How does a binder grip a surface where greasy side chains lie among charged ones? On this target, a YdhG-like domain-containing protein from Bacteroidota, a mostly helical site mixes leucines, isoleucine and methionine with acids and bases. A nanobody must cover the former without leaving the latter buried and unpaired.

The target sequence is: MMQKSESGTATTIDGYIAMQPAAFRDTLSSLRELIISTVPEAEEKISYQVPVFKYHYSLVGMGVSKKYCSFYVMSPSIIKDLKEELKGIQVSGSTIHFRPQQALPEALIRKIVMLRKAENELRFHLKKS

The starting nanobody is: QVQLVESGGGLVQAGDSLRLSCAASGRTLDEYIIAWFRQAPGKEREFVAAILWISGGTYYADSVRGRFTISKDNAKNTVNLRMNSLKSEDTAIYYCAALNVLNGGSFLREEDYAYWGQGTQVTVSS

The two are predicted to dock like this:
Amino acid sequence: MMQKSESGTATTIDGYIAMQPAAFRDTLSSLRELIISTVPEAEEKISYQVPVFKYHYSLVGMGVSKKYCSFYVMSPSIIKDLKEELKGIQVSGSTIHFRPQQALPEALIRKIVMLRKAENELRFHLKKS
Amino acid sequence: QVQLVESGGGLVQAGDSLRLSCAASGRTLDEYIIAWFRQAPGKEREFVAAILWISGGTYYADSVRGRFTISKDNAKNTVNLRMNSLKSEDTAIYYCAALNVLNGGSFLREEDYAYWGQGTQVTVSS
Repeated sequence: MMQKSESGTATTIDGYIAMQPAAFRDTLSSLRELIISTVPEAEEKISYQVPVFKYHYSLVGMGVSKKYCSFYVMSPSIIKDLKEELKGIQVSGSTIHFRPQQALPEALIRKIVMLRKAENELRFHLKKS
Repeated sequence: QVQLVESGGGLVQAGDSLRLSCAASGRTLDEYIIAWFRQAPGKEREFVAAILWISGGTYYADSVRGRFTISKDNAKNTVNLRMNSLKSEDTAIYYCAALNVLNGGSFLREEDYAYWGQGTQVTVSS
């Protein structure tokens, strides 16, 4: 049985992962490590009750759905243009889903995170001008 | 690995429009930012505009914002720079360059671009 925080929500990513069923924890930790090792400048946060990583703006996120460890890409255009590389991977909208024992496609995840970083950089400099 | 060839330069009068093209070959561009830089006589090369291929996101230097438009053509594997309301200070050699986003770096820094075209001259007479 998962133990909730004092308010029923996690306030840190470590706390979020600890609240999930044991079967999901290793995959969530691996996904977190891939994201942060790809963009070490990213800030880790809980937003809307899920882990979100920020680099100027929201970069990517992660969470748990019923059967899945979910990776929130937050870019419909990236999902559309990577359609061929995503064949055989469960996708809903801008979210990629992994089963807990599924090997993570590390190169693809790093590629997505770097592309999201580039999108955020272009937006950030546009607003500053 | 990526070859870039610029075209479309020439001599025009102030107020005219001109369209530059950058044809890319060798690789797909889905990991790349393609940018235009320019170098006026006696000056350092400066950033003009960039496009992130996969999303179509763009950025412009302040000196050209509102006058220049960078765009892509997926079918032709080209990046275009439409230059409107040209001024004498736009006279320069224009270079197309490619940055692989997977290697990191900043799209504003010319030293982070690994691939460069040979350039095309744009001359704007008053």

All structures and outcomes here are computed, with each edit's effect inferred from a predicted interface rather than measured. Residues are numbered sequentially along each chain, not by an antibody scheme. Edits are always to the nanobody, and each candidate is compared with the reference, the best design so far.

What does D30S+Y59W do, given that D30 in CDR1 pairs with target K111 near acidic E85, and Y59 in CDR2 rests on target H125 and L126?

Predicted affinity falls sharply, and no reliable binding mode emerges. A lost salt bridge or a larger ring could be responsible, but this candidate cannot separate them.

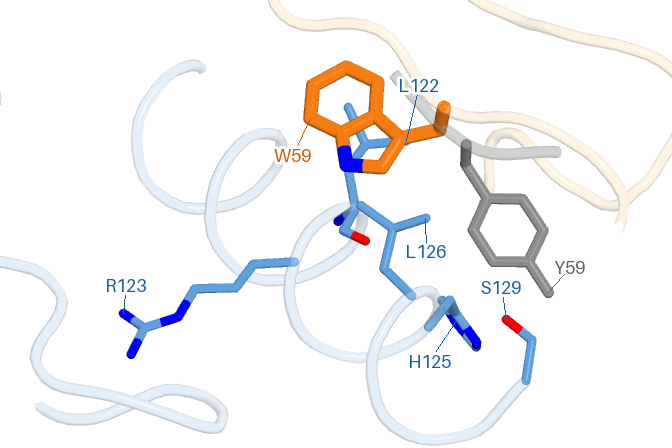
Y59W is shown near target L122, H125 and L126, with the old side chain gray, the new one orange and target residues blue. In every panel, a dashed line is a polar contact in that particular model; the text counts only contacts that most of the models share.

What about I33L+L102F, where I33 in CDR1 grazes target A118 and L102 in CDR3 lies against K111 and M114?

Computed binding goes down steeply, leaving the nanobody's placement uncertain. Both positions stay hydrophobic, so shape may be the difficulty.

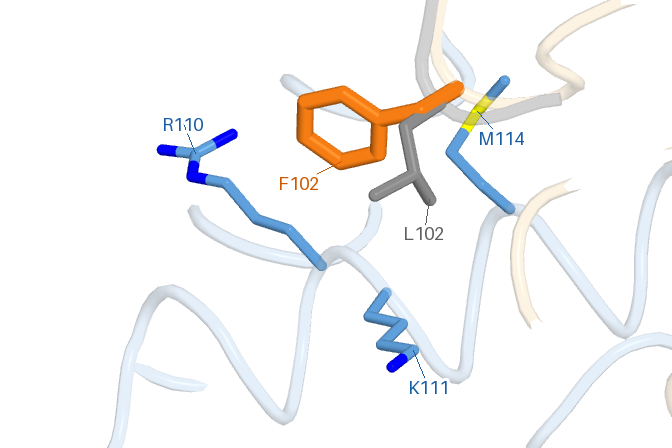
L102F is shown with target R110, K111 and M114.

In CDR2, I54 nestles among target I78, D81, L82 and L115, while S55 meets E119. How does I54L+S55V fare?

It comes out behind in the prediction. L54 loses I78, while V55 reaches S77, I78 and E119. Leucine's different branching may fit less well, or valine may cover polar groups it cannot hydrogen-bond with.

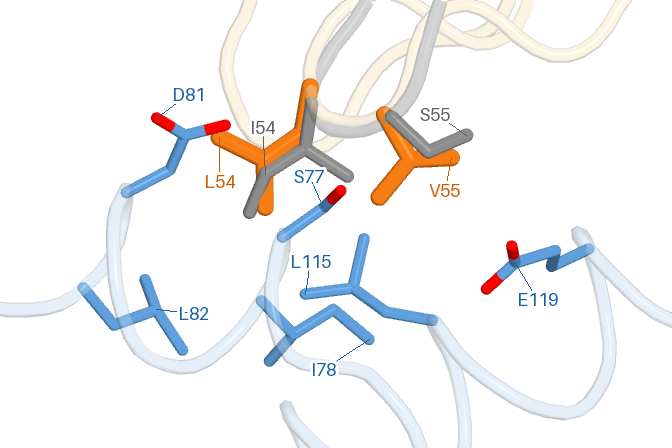
I54L+S55V is shown with target S77, I78, D81, L82, L115 and E119.

I33 only brushes target A118, and L108 in CDR3 only brushes H125. What follows from I33G+L108S?

Predicted affinity decreases greatly, and the model cannot settle on a complex. Such faint contacts do not explain this; the side chains may instead support the nanobody's own loops.

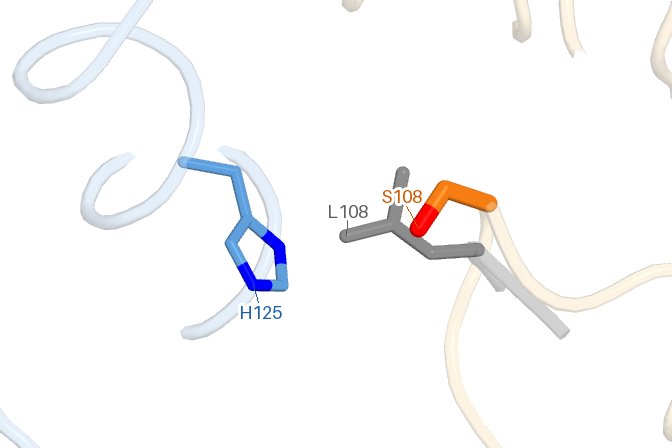
L108S is shown with target H125.

How does S55R+Y59W+L102I change things, with the old residues touching target E119, H125 and L126, and K111 and M114, respectively?

It is predicted to destabilize the complex severely, with no trustworthy arrangement left. Arginine could in principle pair with E119, but its bulk may not fit. W59 now appears in two large losses, though never alone.

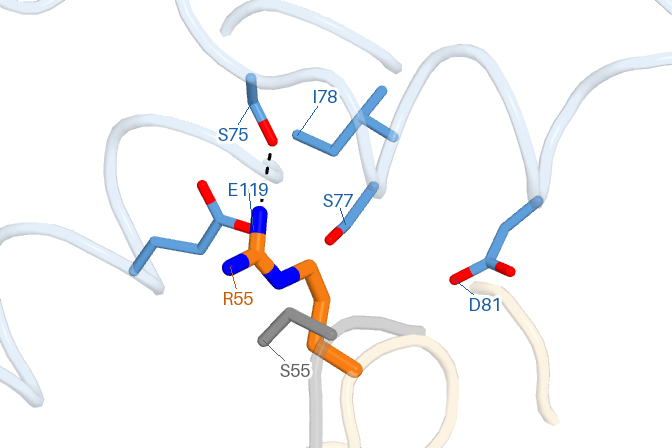
S55R is shown with target S77, I78, D81 and E119.

What happens with D30S+I54V, which alters the aspartate near target K111 and E85 and the isoleucine among I78, D81, L82 and L115?

Predicted affinity rises, and this becomes the reference. S30 hydrogen-bonds to target D81, and V54 keeps I78, D81 and L115. Serine may relieve repulsion from E85, while valine retains isoleucine's branching near the backbone. Since D30S is tolerated here, suspicion for the first candidate shifts toward W59.

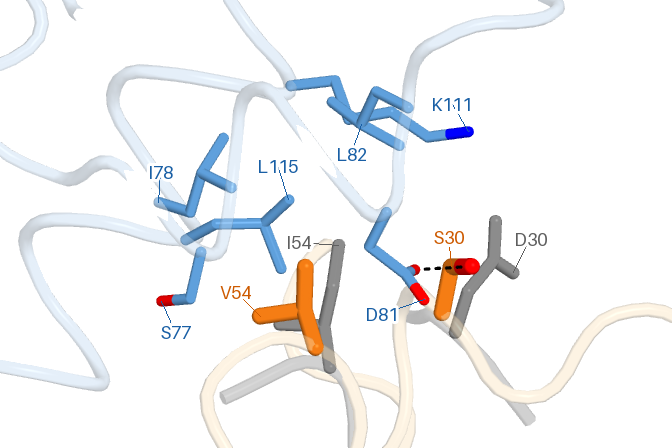
D30S+I54V is shown with target I78, D81, L82, K111 and L115.

L102 lies on target K111 and M114, and L108 now rests on H125. Does L102M+L108I matter?

Computed binding is essentially unchanged, so the reference stays. M102 keeps the same partners, I108 has no consistent contact, and the nanobody's V101 loses target L115. Flexible methionine seems an adequate substitute for leucine.

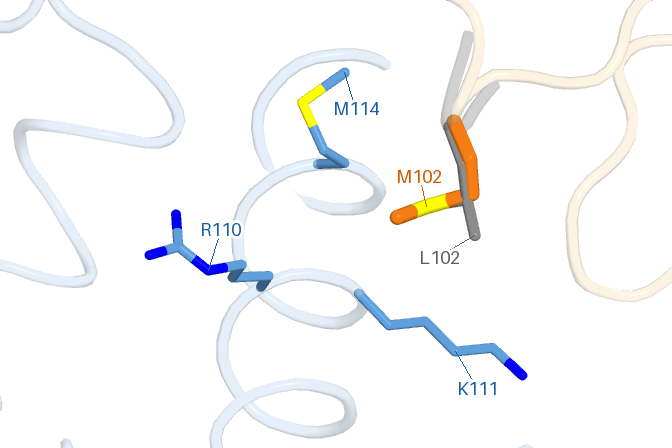
L102M is shown with target R110, K111 and M114.

What of S55D+F107Y, when S55 hydrogen-bonds to target E119 and F107 in CDR3 covers L122 and H125?

This candidate comes out far behind in the prediction. Y107 adds a hydrogen bond to H125, but D55 puts a negative charge beside E119, and the nanobody's L52, R65 and V101 each lose a contact. Repulsion is a plausible cause, although tyrosine may contribute.

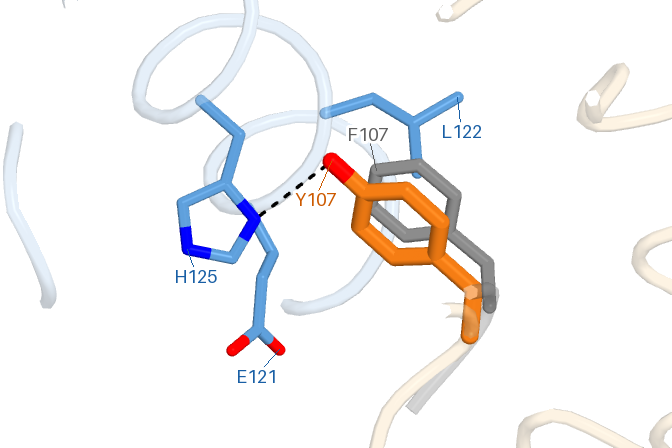
F107Y is shown with target E121, L122 and H125.

G57 in CDR2 hardly reaches target L122, while L102 sits against K111 and M114. Where does G57A+L102M lead?

Predicted affinity increases, and both edits enter the reference. A57 packs against L122, M102 keeps leucine's partners, and S55 loses its packing on E119. Because L102M was part of a neutral pair, alanine's methyl group, perhaps filling a small gap, is the likelier contributor.

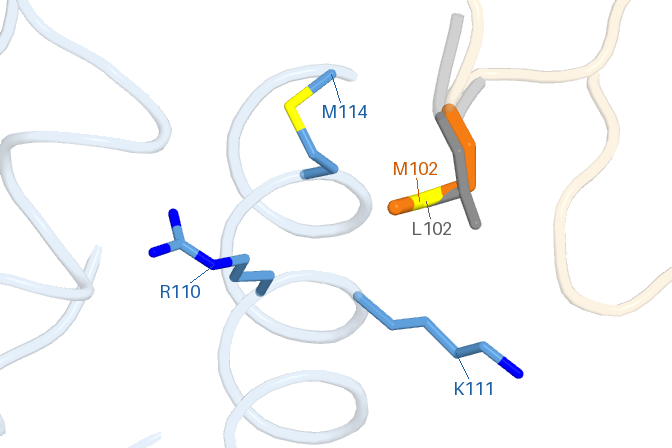
L102M is shown beside target R110, K111 and M114.

How about Y59V+M102W, where Y59 touches target H125 and L126 and hydrogen-bonds to S129, and M102 touches K111 and M114?

Computed binding goes down. V59 gains L122 but loses S129, and W102 adds R110. The new contacts may not make up for a lost hydrogen bond, or the rigid indole may fit awkwardly.

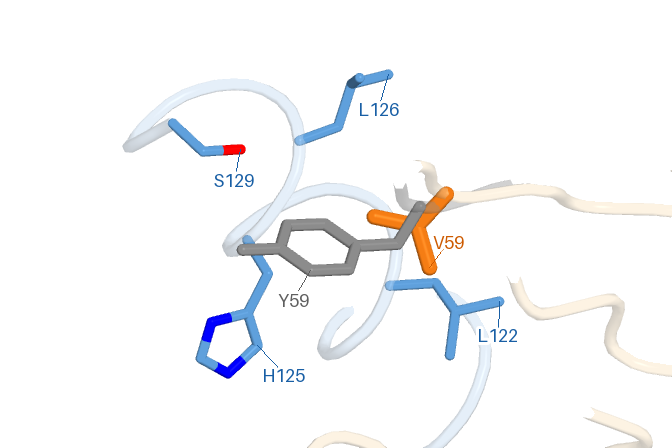
Y59V is shown with target L122, H125, L126 and S129.

S30 now skims target D81, L82 and L115, and A57 leans on L122. What does restoring the original residues with S30D+A57G do?

It is predicted to destabilize the complex. D30 regains the K111 salt bridge along with its proximity to E85, G57 mostly lets go of L122, and S55 packs against E119 again. The salt bridge apparently cannot offset the repulsion, the missing methyl, or both.

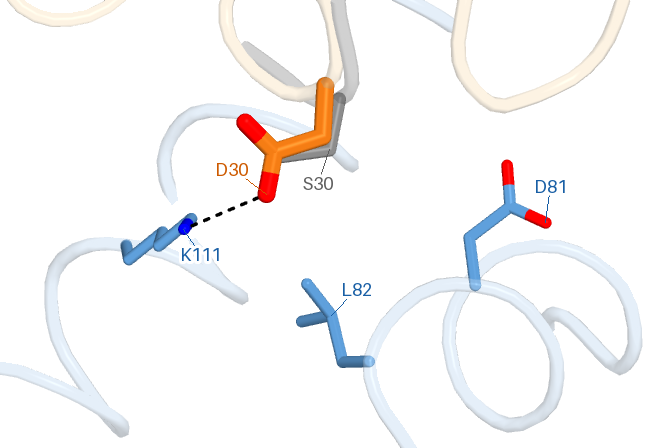
S30D is shown with target D81, L82 and K111.

What comes of L52Y+F107Y, with L52 in CDR2 against target A118 and E119, and F107 against L122 and H125?

Predicted affinity falls a long way, and no dependable pose remains. Tyrosine may be too large for the space over A118, though Y107 also featured in an earlier large loss.

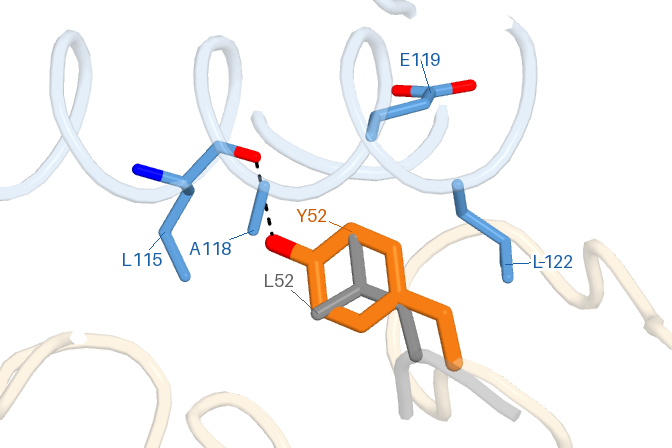
L52Y is shown with target L115, A118, E119 and L122.

W53 in CDR2 grazes target D81, S55 hydrogen-bonds to E119, and R109 in CDR3 has no lasting target contact. How does W53L+S55G+R109K compare?

Computed binding goes up substantially, making this the reference. The G55 backbone hydrogen-bonds to target S77 and D81, while L53 and K109 remain peripheral. S30 now hydrogen-bonds to E85 and K111, and V54 regains L82, although the nanobody's E31 loses its K111 salt bridge. Glycine may let the loop settle closer, but none of the three edits is isolated.

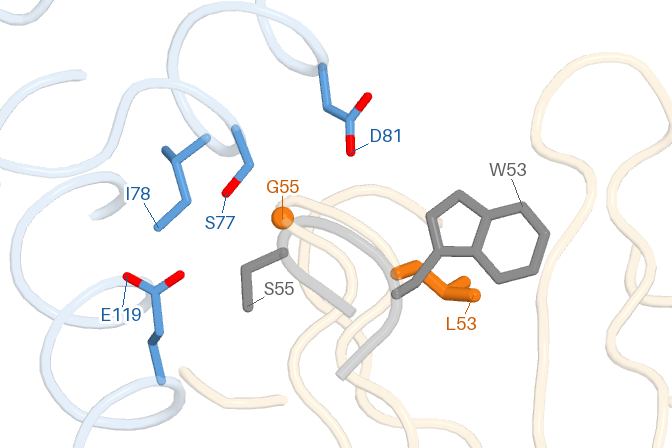
W53L+S55G is shown with target S77, I78, D81 and E119.

L52 contacts target L115, A118 and E119, and V54 contacts I78, D81, L82 and L115. What is the effect of L52K+V54N?

Predicted affinity decreases drastically, with no credible docking. Lysine might have paired with E119, but both edits put polar groups against largely nonpolar surface, where shedding water is probably costly.

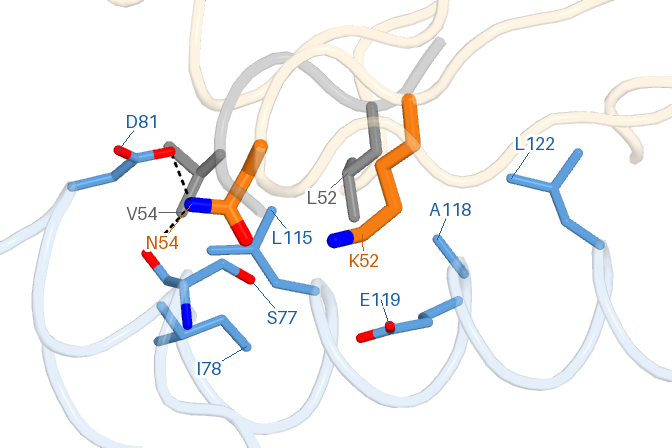
L52K+V54N is shown with target I78, D81, L115, A118 and E119.

S30 hydrogen-bonds to target E85 and K111, L52 covers L115, A118 and E119, and G104 in CDR3 just reaches M114. What does S30R+L52W+G104L bring?

It lands far behind in the prediction, without a well-defined complex. All three edits add bulk, so crowding is a reasonable guess, and arginine could also repel K111.

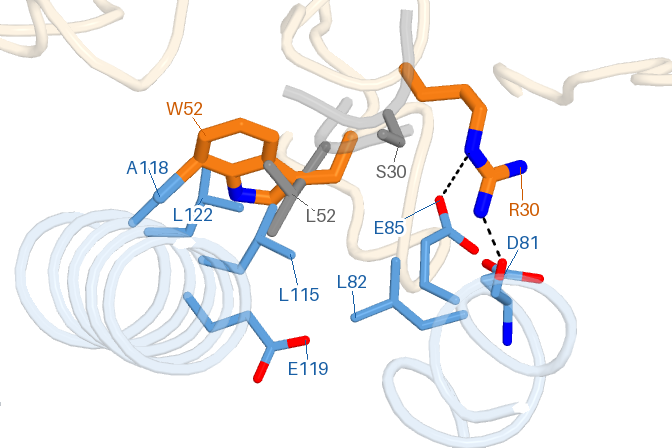
S30R+L52W is shown with target D81, E85, L115, A118 and E119.

The best design overall carries D30S+W53L+I54V+S55G+G57A+L102M+R109K. It comes out far ahead of the start in the prediction, with a confidently modelled interface.

Its sequence is: QVQLVESGGGLVQAGDSLRLSCAASGRTLSEYIIAWFRQAPGKEREFVAAILLVGGATYYADSVRGRFTISKDNAKNTVNLRMNSLKSEDTAIYYCAALNVMNGGSFLKEEDYAYWGQGTQVTVSS

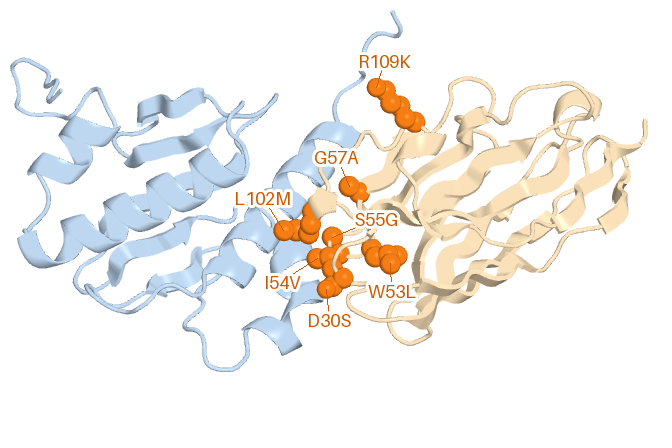
The final complex shows the target in pale blue, the nanobody in pale orange and side chains that differ from the start as orange spheres.

So what does this target want? The predictions favor compact aliphatic side chains in CDR2: L52 over target L115 and A118, V54 among I78, L82 and L115, and A57 against L122. In CDR3, V101 covers target M114 and A118, and a methionine or leucine at 102 lies along K111 and M114. The nanobody's aromatic F107 and Y59 meet target L122 and H125, respectively.

At the polar rim, the predictions favor small, neutral partners: S30 for target E85 and K111, and the G55 backbone for S77 and D81, with framework K72 adding a salt bridge to D81. With the caution that edits came in groups, they disfavor acids beside target E85 or E119, polar residues at nanobody positions 52 and 54, large rings at 52 and 102, side-chain bulk at 55, and replacing I33, Y59 or F107.